# Reading mutations in a minibinder against an NlpC/P60 protein

The starting design is a 90-residue minibinder that sits against a mostly loop-built surface of its target, an NlpC/P60 domain-containing protein from the Bacillus cereus group.

Target sequence: MKYYQPGSVVSGGGKNPGSGGSSGVKVVDVGRPLIGKSTYVFGGGRKQSEIDRNIFDCSSFVHWAFKQVGRELGPVTDVNTDSLKQIGQKISPNDMKAGDVIFFDTYKKDGHVGFVIDKDHFIGCQTNKGVAIEDLNNPYWKKVFTGHVRRF

Starting design: MKKLSKKEELIEMLKEFVKLVRKENTPNTRRMMEQIIEAAKEYGIDVEVKNLELYVDGEYQEIDDDDEPLMPIQDLFDLIMYFIYYILPQ

A model of the two together, with the target as the first chain:
Amino acid sequence: MKYYQPGSVVSGGGKNPGSGGSSGVKVVDVGRPLIGKSTYVFGGGRKQSEIDRNIFDCSSFVHWAFKQVGRELGPVTDVNTDSLKQIGQKISPNDMKAGDVIFFDTYKKDGHVGFVIDKDHFIGCQTNKGVAIEDLNNPYWKKVFTGHVRRF
Amino acid sequence: MKKLSKKEELIEMLKEFVKLVRKENTPNTRRMMEQIIEAAKEYGIDVEVKNLELYVDGEYQEIDDDDEPLMPIQDLFDLIMYFIYYILPQ
């Protein structure tokens, strides 16, 4: 049996129909130029020198995106998926919309985080890909998504 | 009951990781391996992969290849890195 690969959505080559259709939310949009031009490093994106080289992990990308739109989430050295899940309000996945923060139970509970684009897509900094848009109907993402969404 | 030490748990995860690299040996999976090696070294564990054979602190680790991976290589990578930085030092 072949191992299912996360992130089957083609990075950098895809037009995401939900990118401007749901809200035009700036926190989602600031990451689009990083698609195909960024690198995932576990614990990365917490020094300016890393950020200048487009190096992030999932939570530091979220922190960076909010900072680009004027929302300070505190020192980036304190930001991880555990700290991010304390912010804002829980949102039913049926009510999620562009700009909401979405969590996945990957290697651990709430081990991955990104931004909702629309009902079928999210953008985040993924292991093995960097910043990329993912299909929530992809079997891997469907398996690890348990409904944890927060509106900051 | 036989309980694995933290180092022994790491070795079992490393065996699984090298098994996955054998199935998908790319520049990206090699970069993941390099990050694991550097992280382990920071905590005093010498991990070496030569010709896709695993050595830990100089000791050869026999890997039993099979066709059924336990988890995606990306998840295993993140788990190993988390273990090294947050579990191993405790």

The binder's helix 3 supplies most of the interface. Its D78 hydrogen-bonds to target Y40 and T127, while its D75 hydrogen-bonds to target Y140. Binder M81 and Y85 rest against target F42, binder L79 and Y82 against target Y107, and binder Q74 and F77 against target T127. From helix 2, N28 and M32 reach target N128, and the binder's loop residue P72 meets target Y140.

All structures and changes in binding described here are computed, not measured in a lab. Each design adds mutations to the template, meaning the best binder so far, and is compared with it.

## 1. P69->E and D78->M

Do P69->E and D78->M render the binder less effective at binding the target?

Prediction: No, more effective. M78 gives up the aspartate's hydrogen bonds but lies against target Y40, F42, Y107 and T127, and binder Q35 gains hydrogen bonds to the target backbone. E69 makes no lasting contact. This aromatic site may prefer an uncharged residue, though the two mutations are not tested separately. Both enter the template.

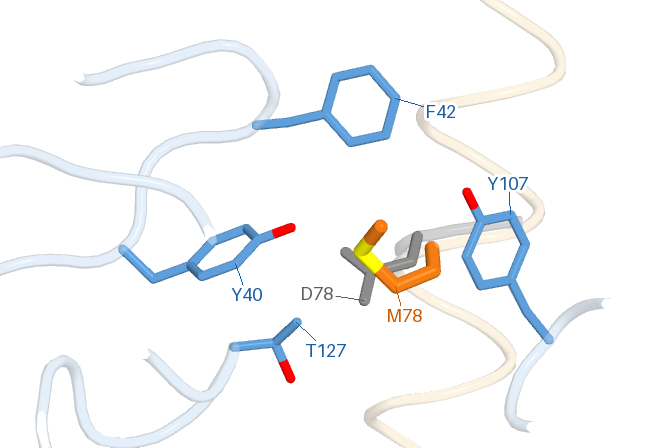
D78->M beside target Y40, F42, Y107 and T127, with the old side chain gray, the new one orange and the target's residues blue. Only one of the repeated predictions is pictured each time, with dashes for its possible hydrogen bonds; the text goes by what most predictions agree on, which may be fewer bonds.

## 2. M78->D and M81->V

Do M78->D and M81->V leave binding unchanged?

Prediction: No, binding goes down sharply. The binder cannot be placed reliably, so its new contacts are unknown. Restoring a charge among the target's rings may be costly, as may replacing the methionine beside target F42 with a short, branched valine that suits helices less well. The template stays.

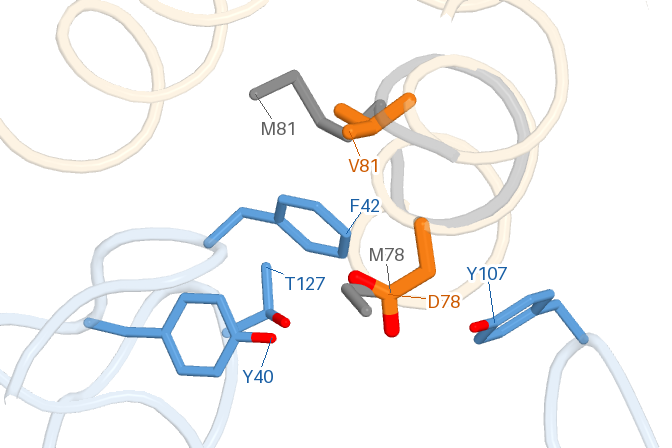
M78->D and M81->V with target Y40, F42, Y107 and T127.

## 3. Y60->K and M78->N

Pick the right word for binding with Y60->K and M78->N: stronger or weaker?

Prediction: Stronger. Where methionine only nestles against the target, N78 hydrogen-bonds to target Y40 and T127 and still touches target Y107. Asparagine plausibly offers the reach and polar partners of the original aspartate without its charge. Loop position 60 has no consistent contact either way, but a contribution from it cannot be excluded. Both mutations carry forward.

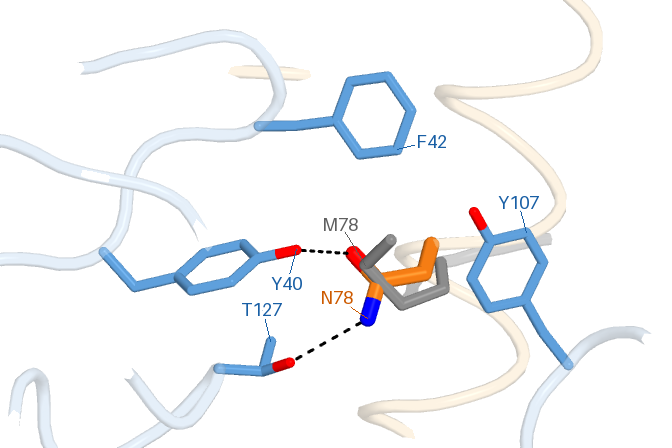
M78->N among target Y40, F42, Y107 and T127.

## 4. D75->W and N78->A

Do D75->W and N78->A make the binder less effective?

Prediction: Yes, far less effective. A78 cannot form the hydrogen bonds to target Y40 and T127, and the binder shifts. W75 keeps a hydrogen bond to target Y140 and reaches target V144, but leaves target Y107. The missing bonds, the added bulk or both could be responsible. Neither mutation is kept.

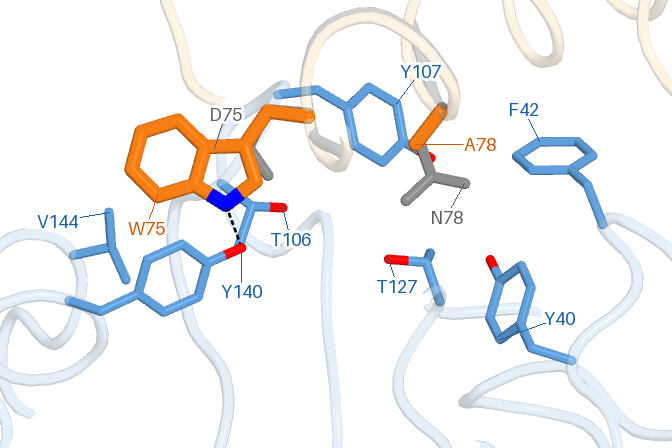
D75->W and N78->A with target residues including Y40, Y107, T127, Y140 and V144.

## 5. F77->L and N78->S

Is binding unchanged by F77->L and N78->S?

Prediction: No, it falls steeply. S78 touches target F42 and Y107 but lacks asparagine's hydrogen bonds, perhaps because serine is too short. L77 keeps target T127 and loses target F42. The binder moves, and its Q35 no longer bonds to the backbone of target F42. The template stands.

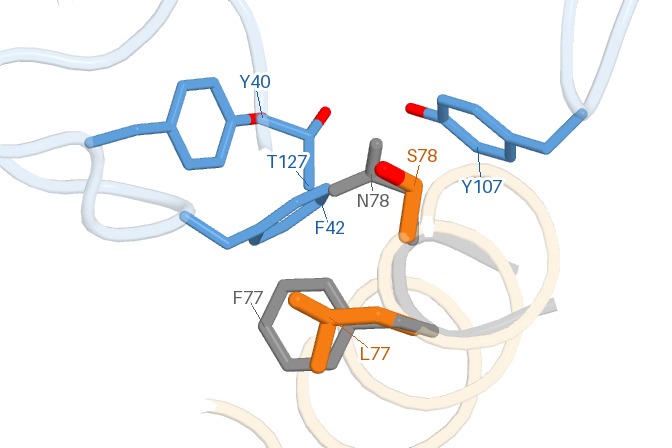
N78->S and F77->L near target Y40, F42, Y107 and T127.

## 6. L79->Y and Y86->F

Which word fits binding with L79->Y and Y86->F: stronger or weaker?

Prediction: Neither; about equal. Y79 leans on target Y107 as leucine does, and F86 meets target F42 as tyrosine does. This suggests that position 79 has room for a ring and that the hydroxyl at 86 matters little. The template keeps L79 and Y86.

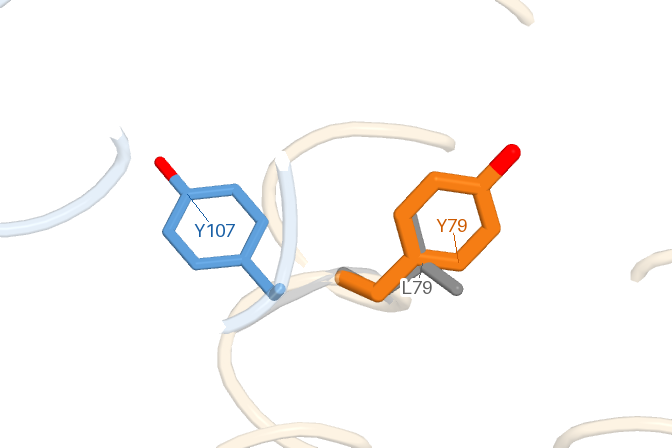
L79->Y next to target Y107.

## 7. Q35->W and M81->W

Do Q35->W and M81->W render the binder less effective?

Prediction: Yes, much less effective. In the template, Q35 touches target V41 and hydrogen-bonds to the backbone of target F42, the residue that binder M81 also meets. Two tryptophans may crowd this loop, but no dependable arrangement emerges to confirm that. Both mutations are dropped.

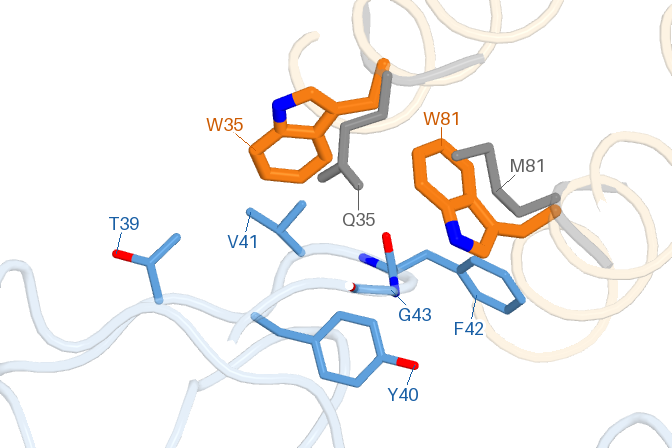
Q35->W and M81->W, laid onto the template's pose, with target T39, Y40, V41, F42 and G43.

## 8. N78->W and M81->Y

Do N78->W and M81->Y leave binding as it is?

Prediction: No, binding drops a long way. Large rings replace both the small amide that bonds to target Y40 and T127 and the flexible chain beside target F42. The binder's position becomes uncertain, so overcrowding is only a likely explanation. The template is retained.

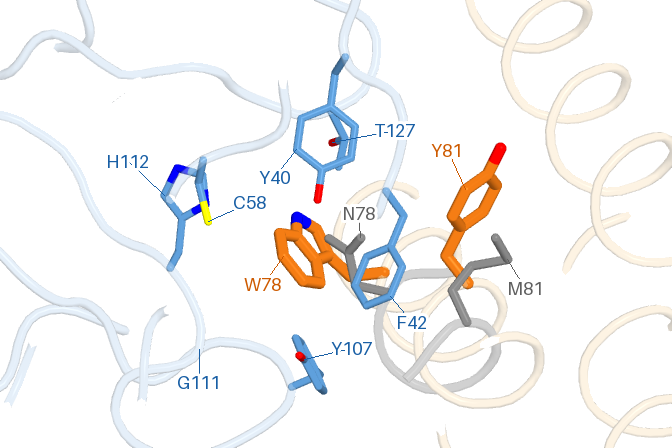
N78->W and M81->Y with target residues including Y40, F42, Y107, H112 and T127.

## 9. E34->K and N78->E

Pick the word for binding with E34->K and N78->E: stronger or weaker?

Prediction: Much weaker. E78 keeps a hydrogen bond to target Y40 but not to target T127, which binder Q74 also leaves as the pose changes. Glutamate's extra length and charge may both fit poorly here. Position 34 has no stable target contact before or after. Neither mutation carries forward.

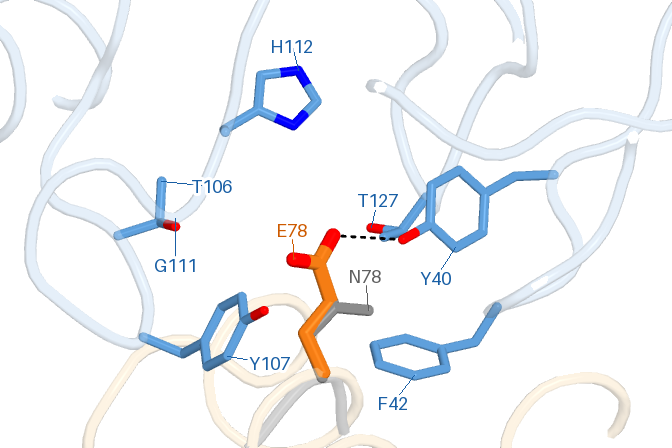
N78->E with target residues including Y40, F42, Y107 and T127.

## 10. Q61->I and N78->E

Is the binder less effective with Q61->I and N78->E?

Prediction: Yes, less effective. E78 again lacks the hydrogen bond to target T127, and the binder shifts, with its L79 leaving target Y107 and its Y86 leaving target F42. Loop position 61 stays out of the interface. Two losses with different companion mutations point toward glutamate, although the contacts do not explain why this loss is smaller. The template holds.

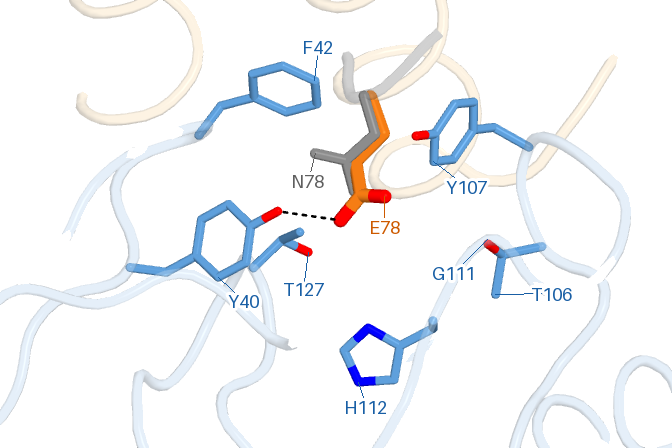
N78->E shown with target Y40, F42, Y107, T127 and their neighbours.

## 11. L79->E and Y82->N

Does binding stay the same with L79->E and Y82->N?

Prediction: No, it goes down greatly. Binder Y82 spans target F42, Y107 and K108, whereas N82 reaches only Y107. E79 still meets target Y107, but brings a charge where leucine offers a nonpolar surface. Poorer cover for the target's rings is a reasonable reading, with each mutation's share unknown. Both are set aside.

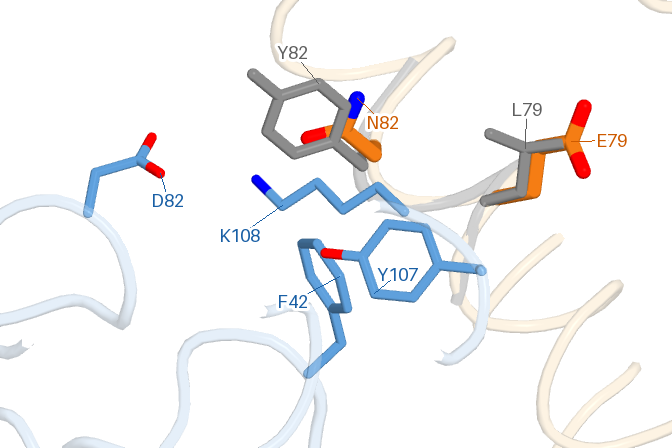
Y82->N and L79->E with target F42, D82, Y107 and K108.

## 12. Q74->Y and F77->L

Stronger or weaker: which describes binding with Q74->Y and F77->L?

Prediction: Weaker. Y74 keeps target T127 and adds a hydrogen bond to target N128, but L77 loses the phenylalanine's contacts with target F42 and T127. In the altered pose, binder Q35 also loses its bond to the backbone of target F42. The new bond apparently does not offset these losses, and the template stays.

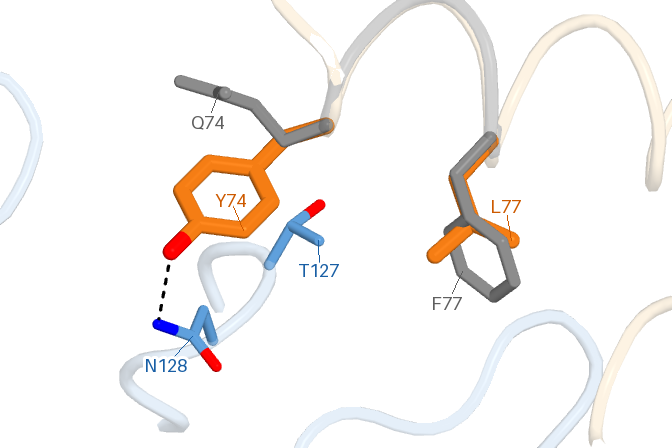
Q74->Y and F77->L near target T127 and N128, with the template laid onto the new pose.

## 13. Q35->I and N78->M

Do Q35->I and N78->M make the binder less effective at binding the target?

Prediction: Yes, far less effective. No trustworthy placement emerges. Both mutations remove amides that hydrogen-bond to the target in the template. Methionine at 78 is accommodated in design 1, where binder Q35 bonds to the target backbone, so losing both amides together may be the problem. Neither mutation is adopted.

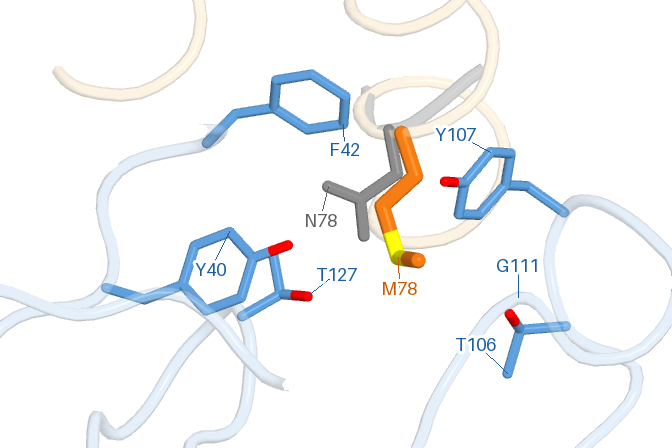
N78->M, laid onto the template's pose, with target residues including Y40, F42, Y107 and T127.

## 14. N28->H and M81->F

Do N28->H and M81->F leave binding unchanged?

Prediction: No, binding goes down. H28 rests against target N128, which the template's asparagine only grazes, and F81 retains the contact with target F42. Yet the binder moves, and its Q35 loses the bond to that residue's backbone. A rigid ring at 81 may be harder to accommodate, though histidine could also contribute. The template remains.

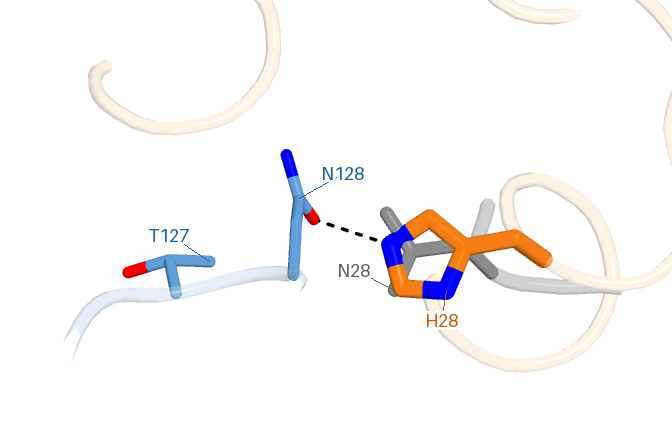
N28->H beside target T127 and N128.

## 15. D75->F and M81->Y

Choose the word for binding with D75->F and M81->Y: stronger or weaker?

Prediction: Far weaker. The modelled complex is too uncertain to give new contacts. Phenylalanine's side chain cannot replace the hydrogen bond from binder D75 to target Y140, and position 81 again receives a bulky ring. Either could account for the loss, and neither is kept.

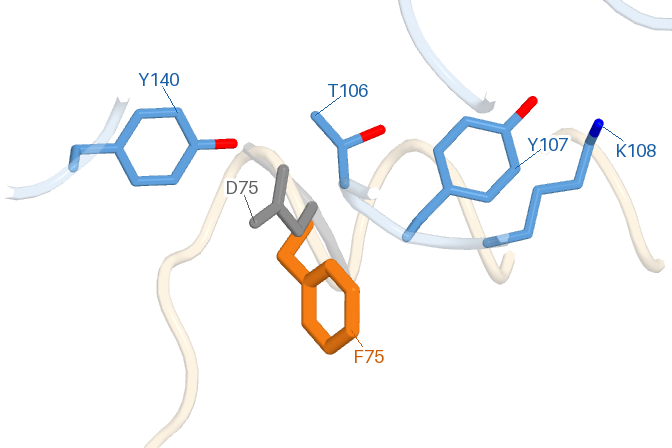
D75->F, laid onto the template's pose, with target T106, Y107, K108 and Y140.

## 16. P72->N and N78->S

Do P72->N and N78->S render the binder less effective?

Prediction: Yes, less effective. N72 loses proline's contact with target Y140, S78 lacks the hydrogen bonds to target Y40 and T127, and the binder settles differently. Together with design 5, this suggests that polarity alone is not enough at 78 and that reach matters too. The template is unchanged.

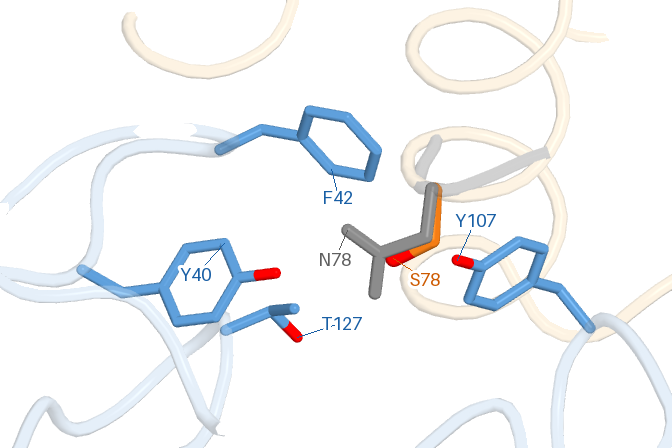
N78->S among target Y40, F42, Y107 and T127.

## 17. T29->D and M81->Q

Is binding left unchanged by T29->D and M81->Q?

Prediction: No, binding goes up. Q81 meets target F42 as methionine does, and position 29 has no persistent contact in either form. The gains lie elsewhere: binder R31 now hydrogen-bonds to the backbone of target Y40 and T127, and binder N78 nestles against target Y40, although binder Q35 loses its bond to target F42. Either mutation might help position R31 indirectly. Both join the template.

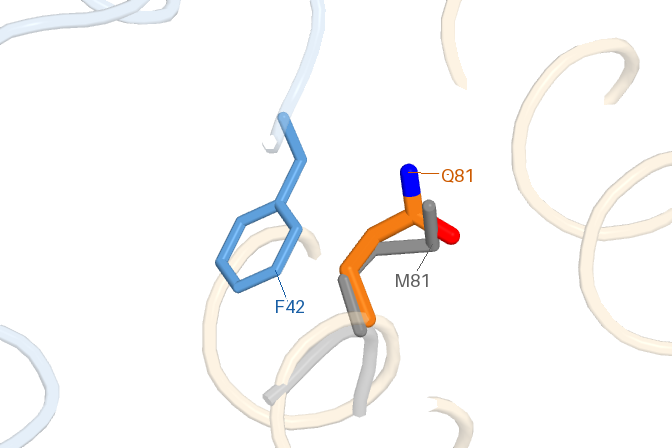
M81->Q beside target F42.

## The best design

Design 17 is the best overall and is predicted to bind far better than the start. It carries T29->D, Y60->K, P69->E, D78->N and M81->Q, and its interface is modelled with confidence.

Final design: MKKLSKKEELIEMLKEFVKLVRKENTPNDRRMMEQIIEAAKEYGIDVEVKNLELYVDGEKQEIDDDDEELMPIQDLFNLIQYFIYYILPQ

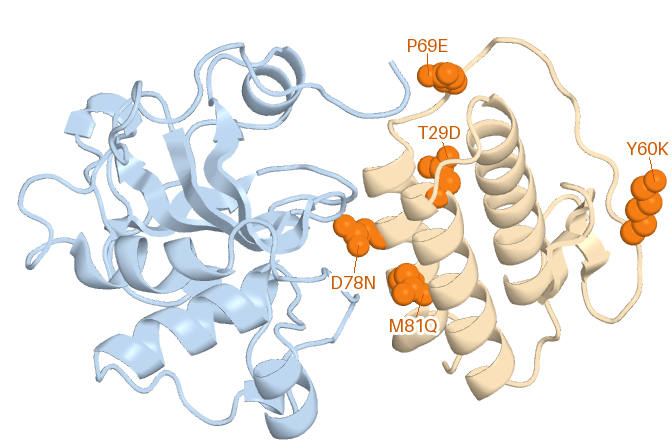
The whole final complex, with the target pale blue, the binder pale orange and the side chains that differ from the start as orange spheres.

## What this target wants from a binder

The predictions favor a helix that covers target F42 and Y107 while presenting a compact, neutral amide to target Y40 and T127. Asparagine at binder position 78 fills that role, with methionine a lesser alternative. At 81 they favor a flexible, uncharged chain such as glutamine or methionine.

Around this centre, the favored binder keeps aromatic residues at 77, 82, 85 and 86, and leucine or tyrosine at 79. Its P72 and D75 engage target Y140, while its R31 and Q35 supply hydrogen bonds to the target backbone from helix 2.

The predictions disfavor acidic, very small or very large residues at 78, rings or valine at 81, and hydrophobic replacements at 35 and 75. Designs that shrink F77, or shrink Y82 while charging position 79, also lose ground. Because every design pairs two mutations, these preferences are firmest where they recur, at binder positions 78 and 81.